The target was an ArnR1-like winged helix-turn-helix domain-containing protein from a Candidatus Bathyarchaeota archaeon. The site combined its basic N-terminal segment with nearby helices and loops, which presented both hydrophobic and polar side chains. The binder was a nanobody, numbered here sequentially along its chain. All structures and effects on binding were computed, and none was measured.

Target sequence: MKRRRVDLNFAKIVLAELERYGPLGRTQLEKRALIKDGSRATRARFDGILQFLKEHGYVEKASAERRAPYRITGKGRRFLEAL

Starting nanobody: QVQLVESGGGSAQPGGSLRLSCAVSGSDLFIFLVGWFRQAPGKQRELVARIWLSSGSANYADSVKGRFTISRDNGWNTVYLQSNSLKPEDSAVYYCNVKAFDDELDPIYNYWGQGTQVTVSS

Co-folded model of the target and the binder:
């Protein structure tokens, strides 16, 4: 299995926005996270980080609806505290 | 297994400089954050500086801002703390801390160096 290189600083920013202001829709979450990370972040990096967070159970959809906003999970809060 | 080698400590005069190094080896884990902490006698260990290896983003304690600079080499095997304008209150044992992420277990692991003494004469 190939070792992943994940921008965990950006992951922390995304989780913190959800912890403070969530649940948030994808567009608002992206805007908030890009502003906080400054010019280093891109939409492609946001897509990758969101996928990483979802895959590890740190972030989830708030409901079964297709366009439901994202929220941080209990596992995500514990991860955020460790970062 | 992660191994840390700290170096660069020693004695300095007030206003002097020291460069601390933290060489990291033996890791199959994803190392993502490296920091320097310090502990003076009778005080709690405190964060001095940290660097996110992927982005290069760094954070500093207020007490060292403008005087200390954390950096990494191109291979991310060594992290440096350039400590300028040293003061007697900077005297402490300095510890390197390395955070690693394990995709298979989802935990974050912390590894600590043995410490290196920095002494700034009064």
């Amino acid at each position: 299995m190939k070792r992943r290189r994940v921008d965990l600083n950006f992951a922390k920013i995304v989780l913190a926005e959800l912890e403070r202001y969530g649940p948030l829709g994808r567009t608002q979450l992206e805007k908030r996270a890009l502003i906080k990370d400054g010019s280093r972040a891109t939409r492609a990096r946001f897509d990758g980080i969101l996928q990483f967070l979802k895959e590890h159970g740190y972030v989830e959809k708030a409901s079964a609806e297709r366009r439901a906003p994202y929220r941080i999970t209990g596992k995500g809060r514990r991860f955020l505290e460790a970062l | 297994q992660v191994q840390l080698v700290e170096s660069g400590g020693g004695s300095a005069q007030p206003g002097g400089s020291l460069r601390l190094s933290c060489a990291v080896s033996g890791s199959d884990l994803f190392i993502f954050l490296v920091g320097w902490f310090r502990q003076a006698p009778g005080k709690q260990r405190e964060l001095v500086a940290r660097i996110w290896l992927s982005s290069g983003s760094a954070n500093y304690a207020d007490s060292v801002k403008g005087r200390f600079t954390i950096s990494r080499d191109n291979g991310w095997n060594t992290v440096y703390l350039q400590s300028n304008s040293l003061k007697p209150e900077d005297s402490a044992v300095y510890y390197c801390n390395v955070k690693a992420f394990d995709d298979e277990l989802d935990p974050i692991y912390n590894y600590w160096g043995q410490g290196t003494q920095v002494t700034v004469s009064s």

The first mutant carried W52F in CDR2, where the tryptophan lay against target L8, N9 and K12. With W52F, the predicted hold of the binder on the target loosened. The mutant could not be placed with confidence, perhaps because the smaller phenylalanine ring covered too little of this patch.

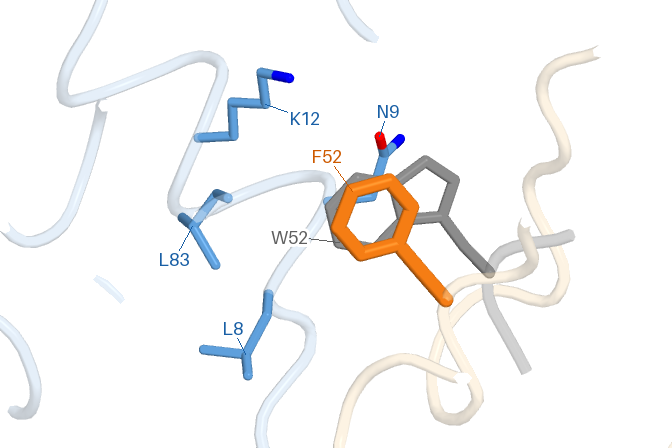
W52F beside target L8, N9, K12 and L83, with the old side chain gray, the new one orange and target residues blue. Here and below, any dashes link polar atoms that lie close in one sampled model; the discussion ignores those that don't recur across predictions.

L29E altered a CDR1 leucine that formed a backbone hydrogen bond with target R3. Per the model, it probably lowered affinity. No reliable pose emerged. A glutamate might seem suited to a nearby arginine, but the leucine may have helped shape the loop in a way that a charged side chain could not.

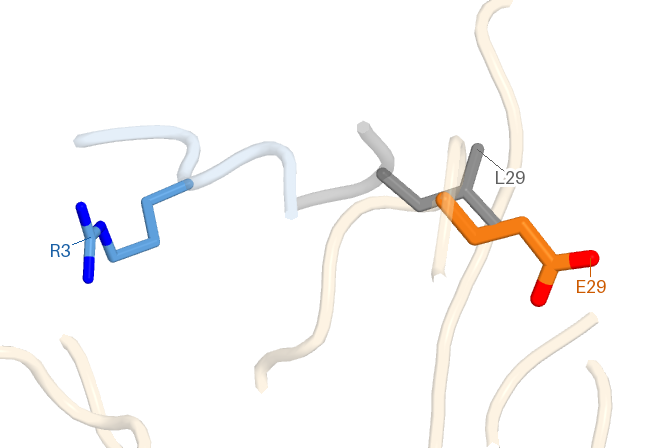
L29E with target R3.

The next mutant combined F30N, S54G, D102S and D103E. Binder F30 had rested against target R5, V6 and L8, and S54 had grazed target D7. In CDR3, D102 had no consistent partner, while D103 brushed target R4 and H56. The combination was likely a setback for predicted binding. Its placement was uncertain, and no single mutation could be blamed.

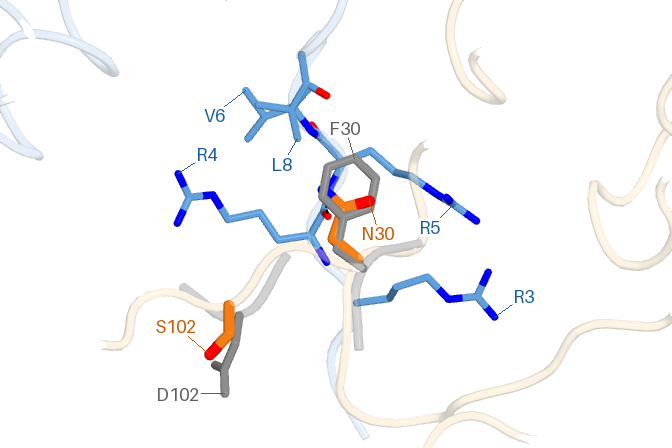
F30N and D102S near target R3, R4, R5, V6 and L8.

D106T replaced a CDR3 aspartate that hydrogen-bonded to target Y58 and lay against target K75, forming a salt bridge with it. The modelled grip on the target weakened. No dependable complex was obtained. Threonine can form hydrogen bonds but has no charge, so the missing salt bridge was a plausible cause.

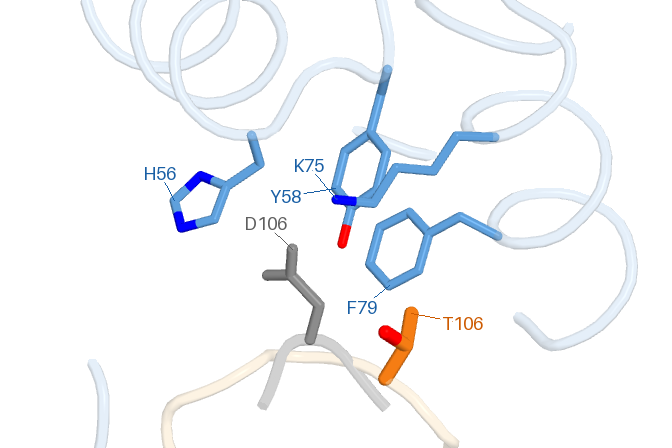
D106T among target H56, Y58, K75 and F79.

L29I exchanged the leucine whose backbone bonded to target R3 for its isomer. According to the model, affinity probably did not change, and the starting design was retained. The bond persisted, although a backbone bond from binder D28 to the same arginine disappeared. Together with L29E, this suggested that the position favored hydrophobic character without requiring an exact shape.

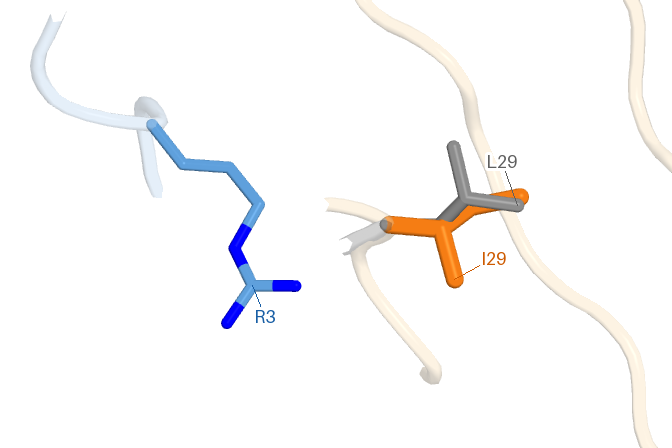
L29I with target R3.

W52L put an aliphatic side chain in place of the tryptophan that covered target L8, N9 and K12. It was likely a step back in predicted affinity. The model found no convincing arrangement, which suggested that hydrophobicity alone could not replace the broad, flat indole ring.

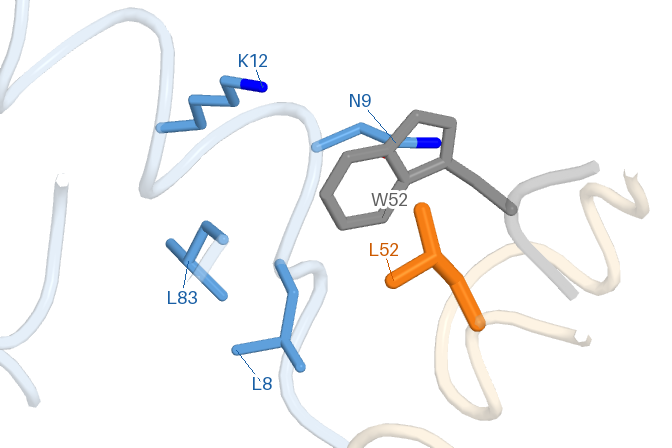
W52L beside target L8, N9, K12 and L83.

Another mutant joined F30N, W52Y, D102S and L105T. Binder F30 had contacted target R5, V6 and L8, and W52 had contacted target L8, N9 and K12, whereas D102 and L105 had no lasting contacts. With these mutations, the computed hold loosened. The pose was unresolved. Removal of the tryptophan was a reasonable suspect, but this mutant did not isolate it.

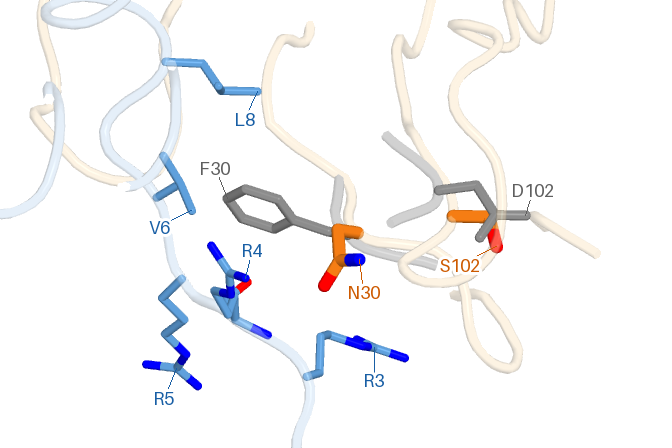
F30N and D102S overlaid on the earlier design's pose, near target R3, R4, R5, V6 and L8.

S54R changed the small CDR2 serine that lightly touched target D7. Per the model, it probably reduced affinity. No trustworthy pose resulted. Although arginine can pair with aspartate, it may have been too bulky here, or been repelled by basic target neighbors such as R5.

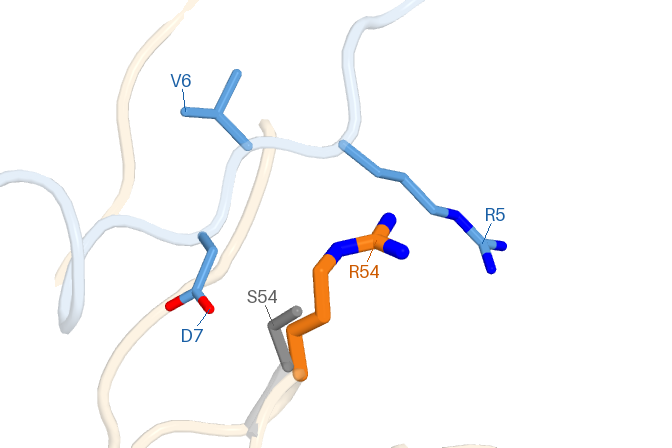
S54R overlaid on the earlier design's pose, near target R5, V6 and D7.

W52Y was then made alone, at the tryptophan facing target L8, N9 and K12. It was a likely setback for modelled binding, and the starting design remained the best design so far. Again the binder could not be positioned reliably. Phenylalanine, leucine and tyrosine had all fallen short, which pointed to a need for the size and shape of the indole.

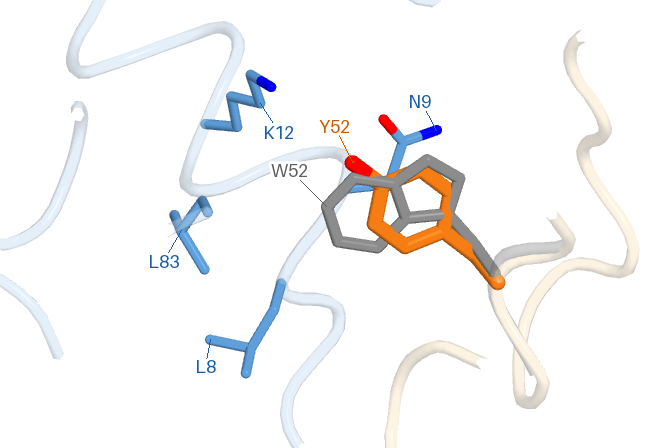
W52Y overlaid on the earlier design's pose, beside target L8, N9, K12 and L83.

D103E, also made alone, lengthened the CDR3 aspartate that skimmed target R4 and H56. The predicted hold on the target tightened, and this mutant became the best design so far. The glutamate made only glancing contact with target V6 and H56. Its extra reach may have positioned the charge better near the basic N-terminus, but the contacts did not establish this.

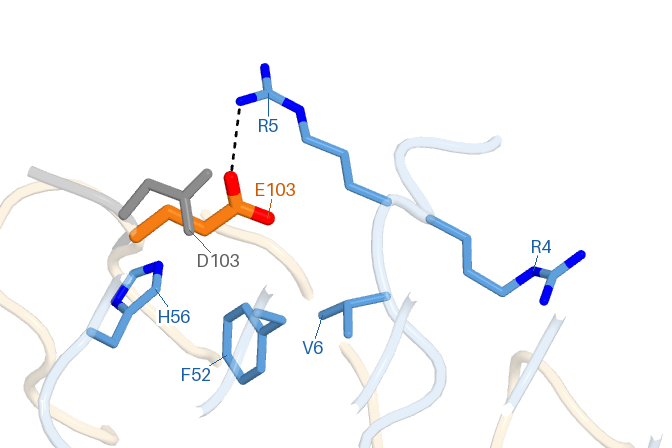
D103E near target R4, R5, V6, F52 and H56.

P107L was added to that design, replacing a CDR3 proline with no persistent target contact. The model indicated that it probably boosted affinity, and it was carried forward. The leucine did not engage the target either. However, binder E103 now lay against target H56 and hydrogen-bonded to it, while binder D106 lost its packing with that histidine. Removing the proline's backbone constraint may have let the loop settle differently.

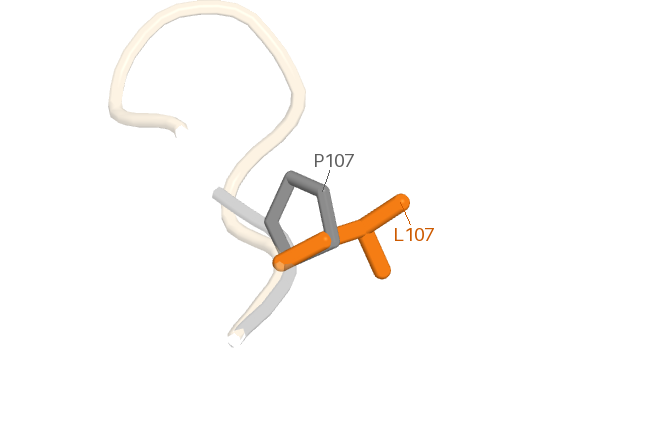
P107L, with no target residue close enough to be drawn.

F101Y added a hydroxyl to the CDR3 phenylalanine nestled among target L8, F52 and F79. For predicted binding it was likely a wash, and it was not adopted at this step. The tyrosine kept those contacts and gained a hydrogen bond to target Y58, and binder E103 came against target F52. The new bond may only have repaid the cost of removing the hydroxyl from water.

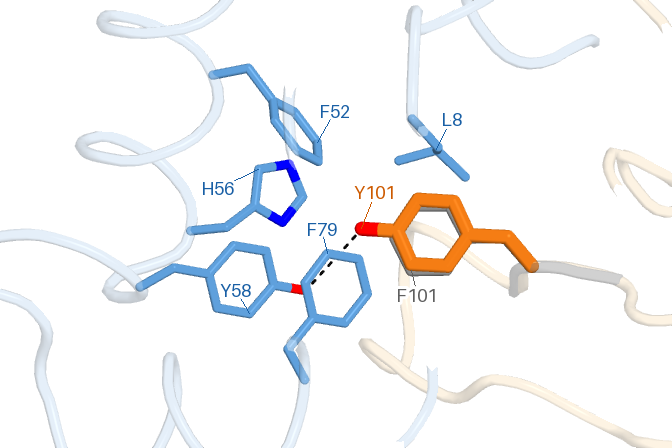
F101Y among target L8, F52, H56, Y58 and F79.

The following mutant combined F30N, S57N, F101Y and L105I. Binder F30 had lain along target R5, V6 and L8, S57 had just reached target N9, F101 had sat among target L8, F52 and F79, and L105 had no regular partner. With this set, the modelled hold tightened, and all four mutations entered the best design so far.

Binder N30 stayed against target R5 and hydrogen-bonded to the backbone of target V6. Binder Y101 kept its hydrophobic contacts and bonded to target Y58, while I105 remained uninvolved. In CDR2, N57 and S55 formed hydrogen bonds to target N9, and S54 formed one to target D7. Binder D106 also regained its packing with target H56. The richer polar network plausibly explained the gain, though no single mutation could be credited. The result also showed that F30N, present in two poorer mutants, was acceptable in this setting.

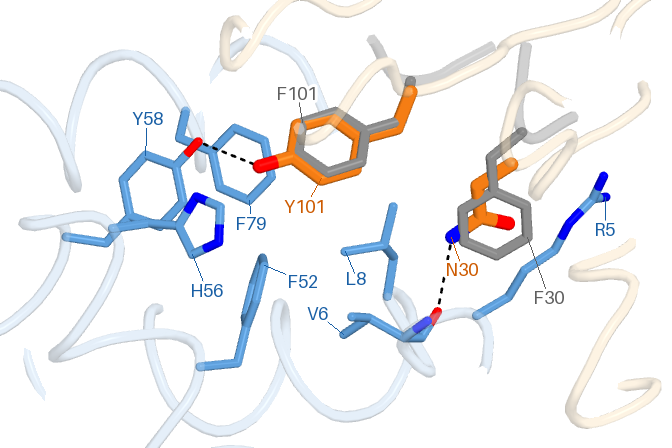
F101Y and F30N with target R5, V6, L8, F52, H56, Y58 and F79.

N30L replaced the new asparagine, which touched target R5 and bonded to the backbone of target V6. Per the model, it probably did not alter affinity, and the asparagine was kept. The leucine gave up those interactions and leaned on target L8 instead. Polar and hydrophobic contacts thus appeared to be comparable options at this position.

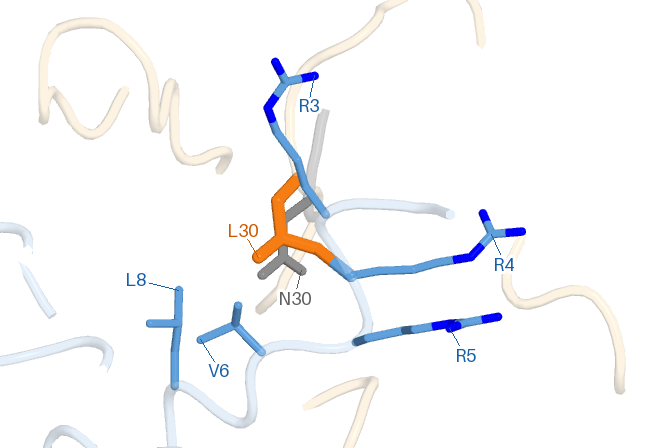
N30L near target R3, R4, R5, V6 and L8.

S54N changed the serine that now hydrogen-bonded to target D7. It was likely neutral for predicted affinity, so the serine stayed. The asparagine rested against the same aspartate without the hydrogen bond. Considered with S54R, this suggested that a compact, uncharged side chain mattered more than that particular bond.

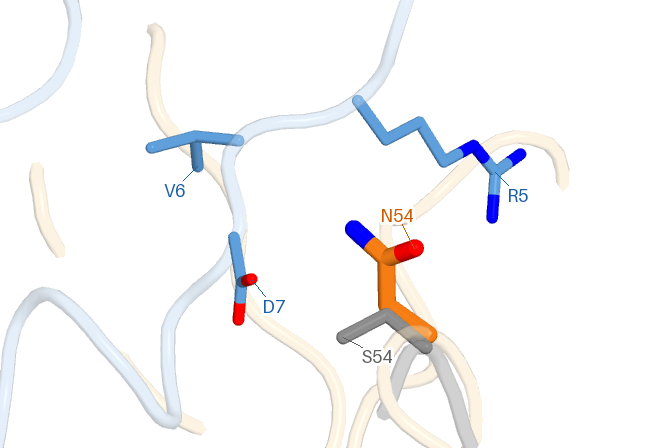
S54N near target R5, V6 and D7.

I108Q altered a CDR3 isoleucine seated against target F79, A82 and L83. With I108Q, the predicted hold loosened sharply. The glutamine still touched target F79 and A82 and bonded to the backbone of F79, but no longer met L83. Binder D106 lost its packing against target Y58 and K75, while binder Y101 gained contact with target V6. A polar amide probably suited this hydrophobic patch poorly and unsettled the adjoining loop, at a cost the new bond could not offset.

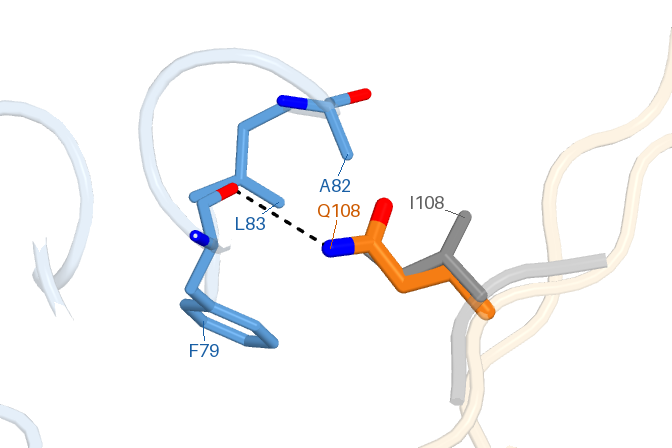
I108Q beside target F79, A82 and L83.

Y101H replaced the tyrosine that lay among target L8, F52 and F79 and bonded to target Y58. According to the model, it probably lowered affinity by a wide margin. The histidine touched the same hydrophobic residues but lost the hydrogen bond. That loss alone seemed an insufficient explanation, since phenylalanine also lacked the bond and had earlier matched tyrosine. More likely, the smaller and more polar imidazole filled the hydrophobic pocket poorly.

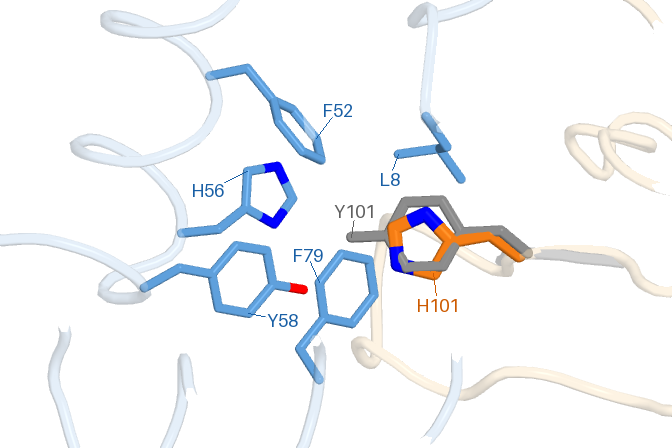
Y101H among target L8, F52, H56, Y58 and F79.

D28K reversed the charge of a CDR1 aspartate that made only faint contact with target K2 and R5. It was likely a wash in modelled binding and was not kept. The lysine had no stable contact with the target. The position was apparently too peripheral for its charge to matter, despite the basic residues nearby.

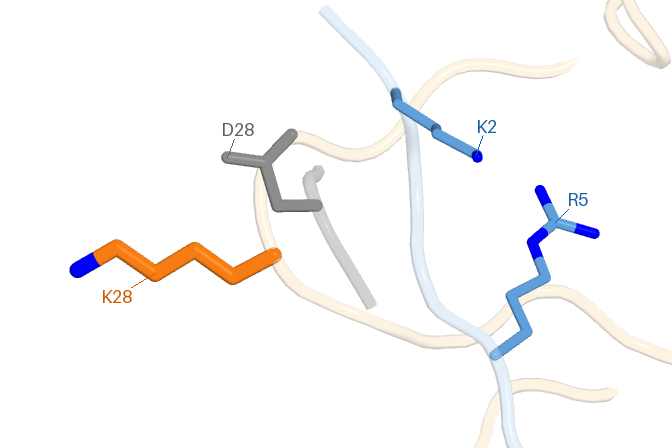
D28K near target K2 and R5.

The best design overall carried F30N, S57N, F101Y, D103E, L105I and P107L. It was predicted to bind far better than the starting nanobody, although its modelled interface was only moderately confident.

Final nanobody: QVQLVESGGGSAQPGGSLRLSCAVSGSDLNIFLVGWFRQAPGKQRELVARIWLSSGNANYADSVKGRFTISRDNGWNTVYLQSNSLKPEDSAVYYCNVKAYDEEIDLIYNYWGQGTQVTVSS

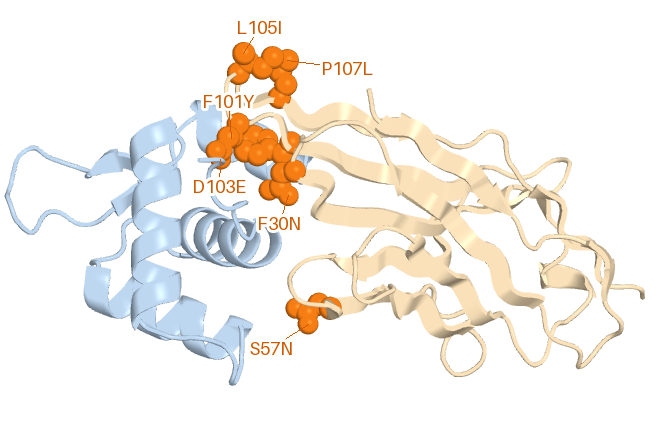
The whole final complex, with the target pale blue, the binder pale orange and the side chains that differ from the start shown as orange spheres.

Taken together, the predictions favored a hydrophobic center bordered by polar contacts. Three binder positions appeared to carry that center: tryptophan at 52 against target L8, N9 and K12; phenylalanine or tyrosine at 101 among target L8, F52 and F79; and isoleucine at 108 against target F79, A82 and L83. Binder F32, which was never varied, also covered target L8 and L83.

At the border, the predictions favored acidic CDR3 residues. In the final design, binder D106 formed a salt bridge with target K75 and hydrogen bonds to target H56 and Y58, while binder E103 paired with target R3. Leucine was preferred to proline at binder position 107, probably through loop shape. Compact polar residues at binder positions 54, 55 and 57 matched target D7 and N9, though their separate contributions were not established. Binder position 29 accepted leucine or isoleucine, position 30 asparagine or leucine, and position 28 either charge.

The changes to avoid, according to the predictions, were smaller side chains at binder position 52, histidine at 101, a polar residue such as glutamine at 108, loss of the acid at 106, glutamate at 29 and arginine at 54.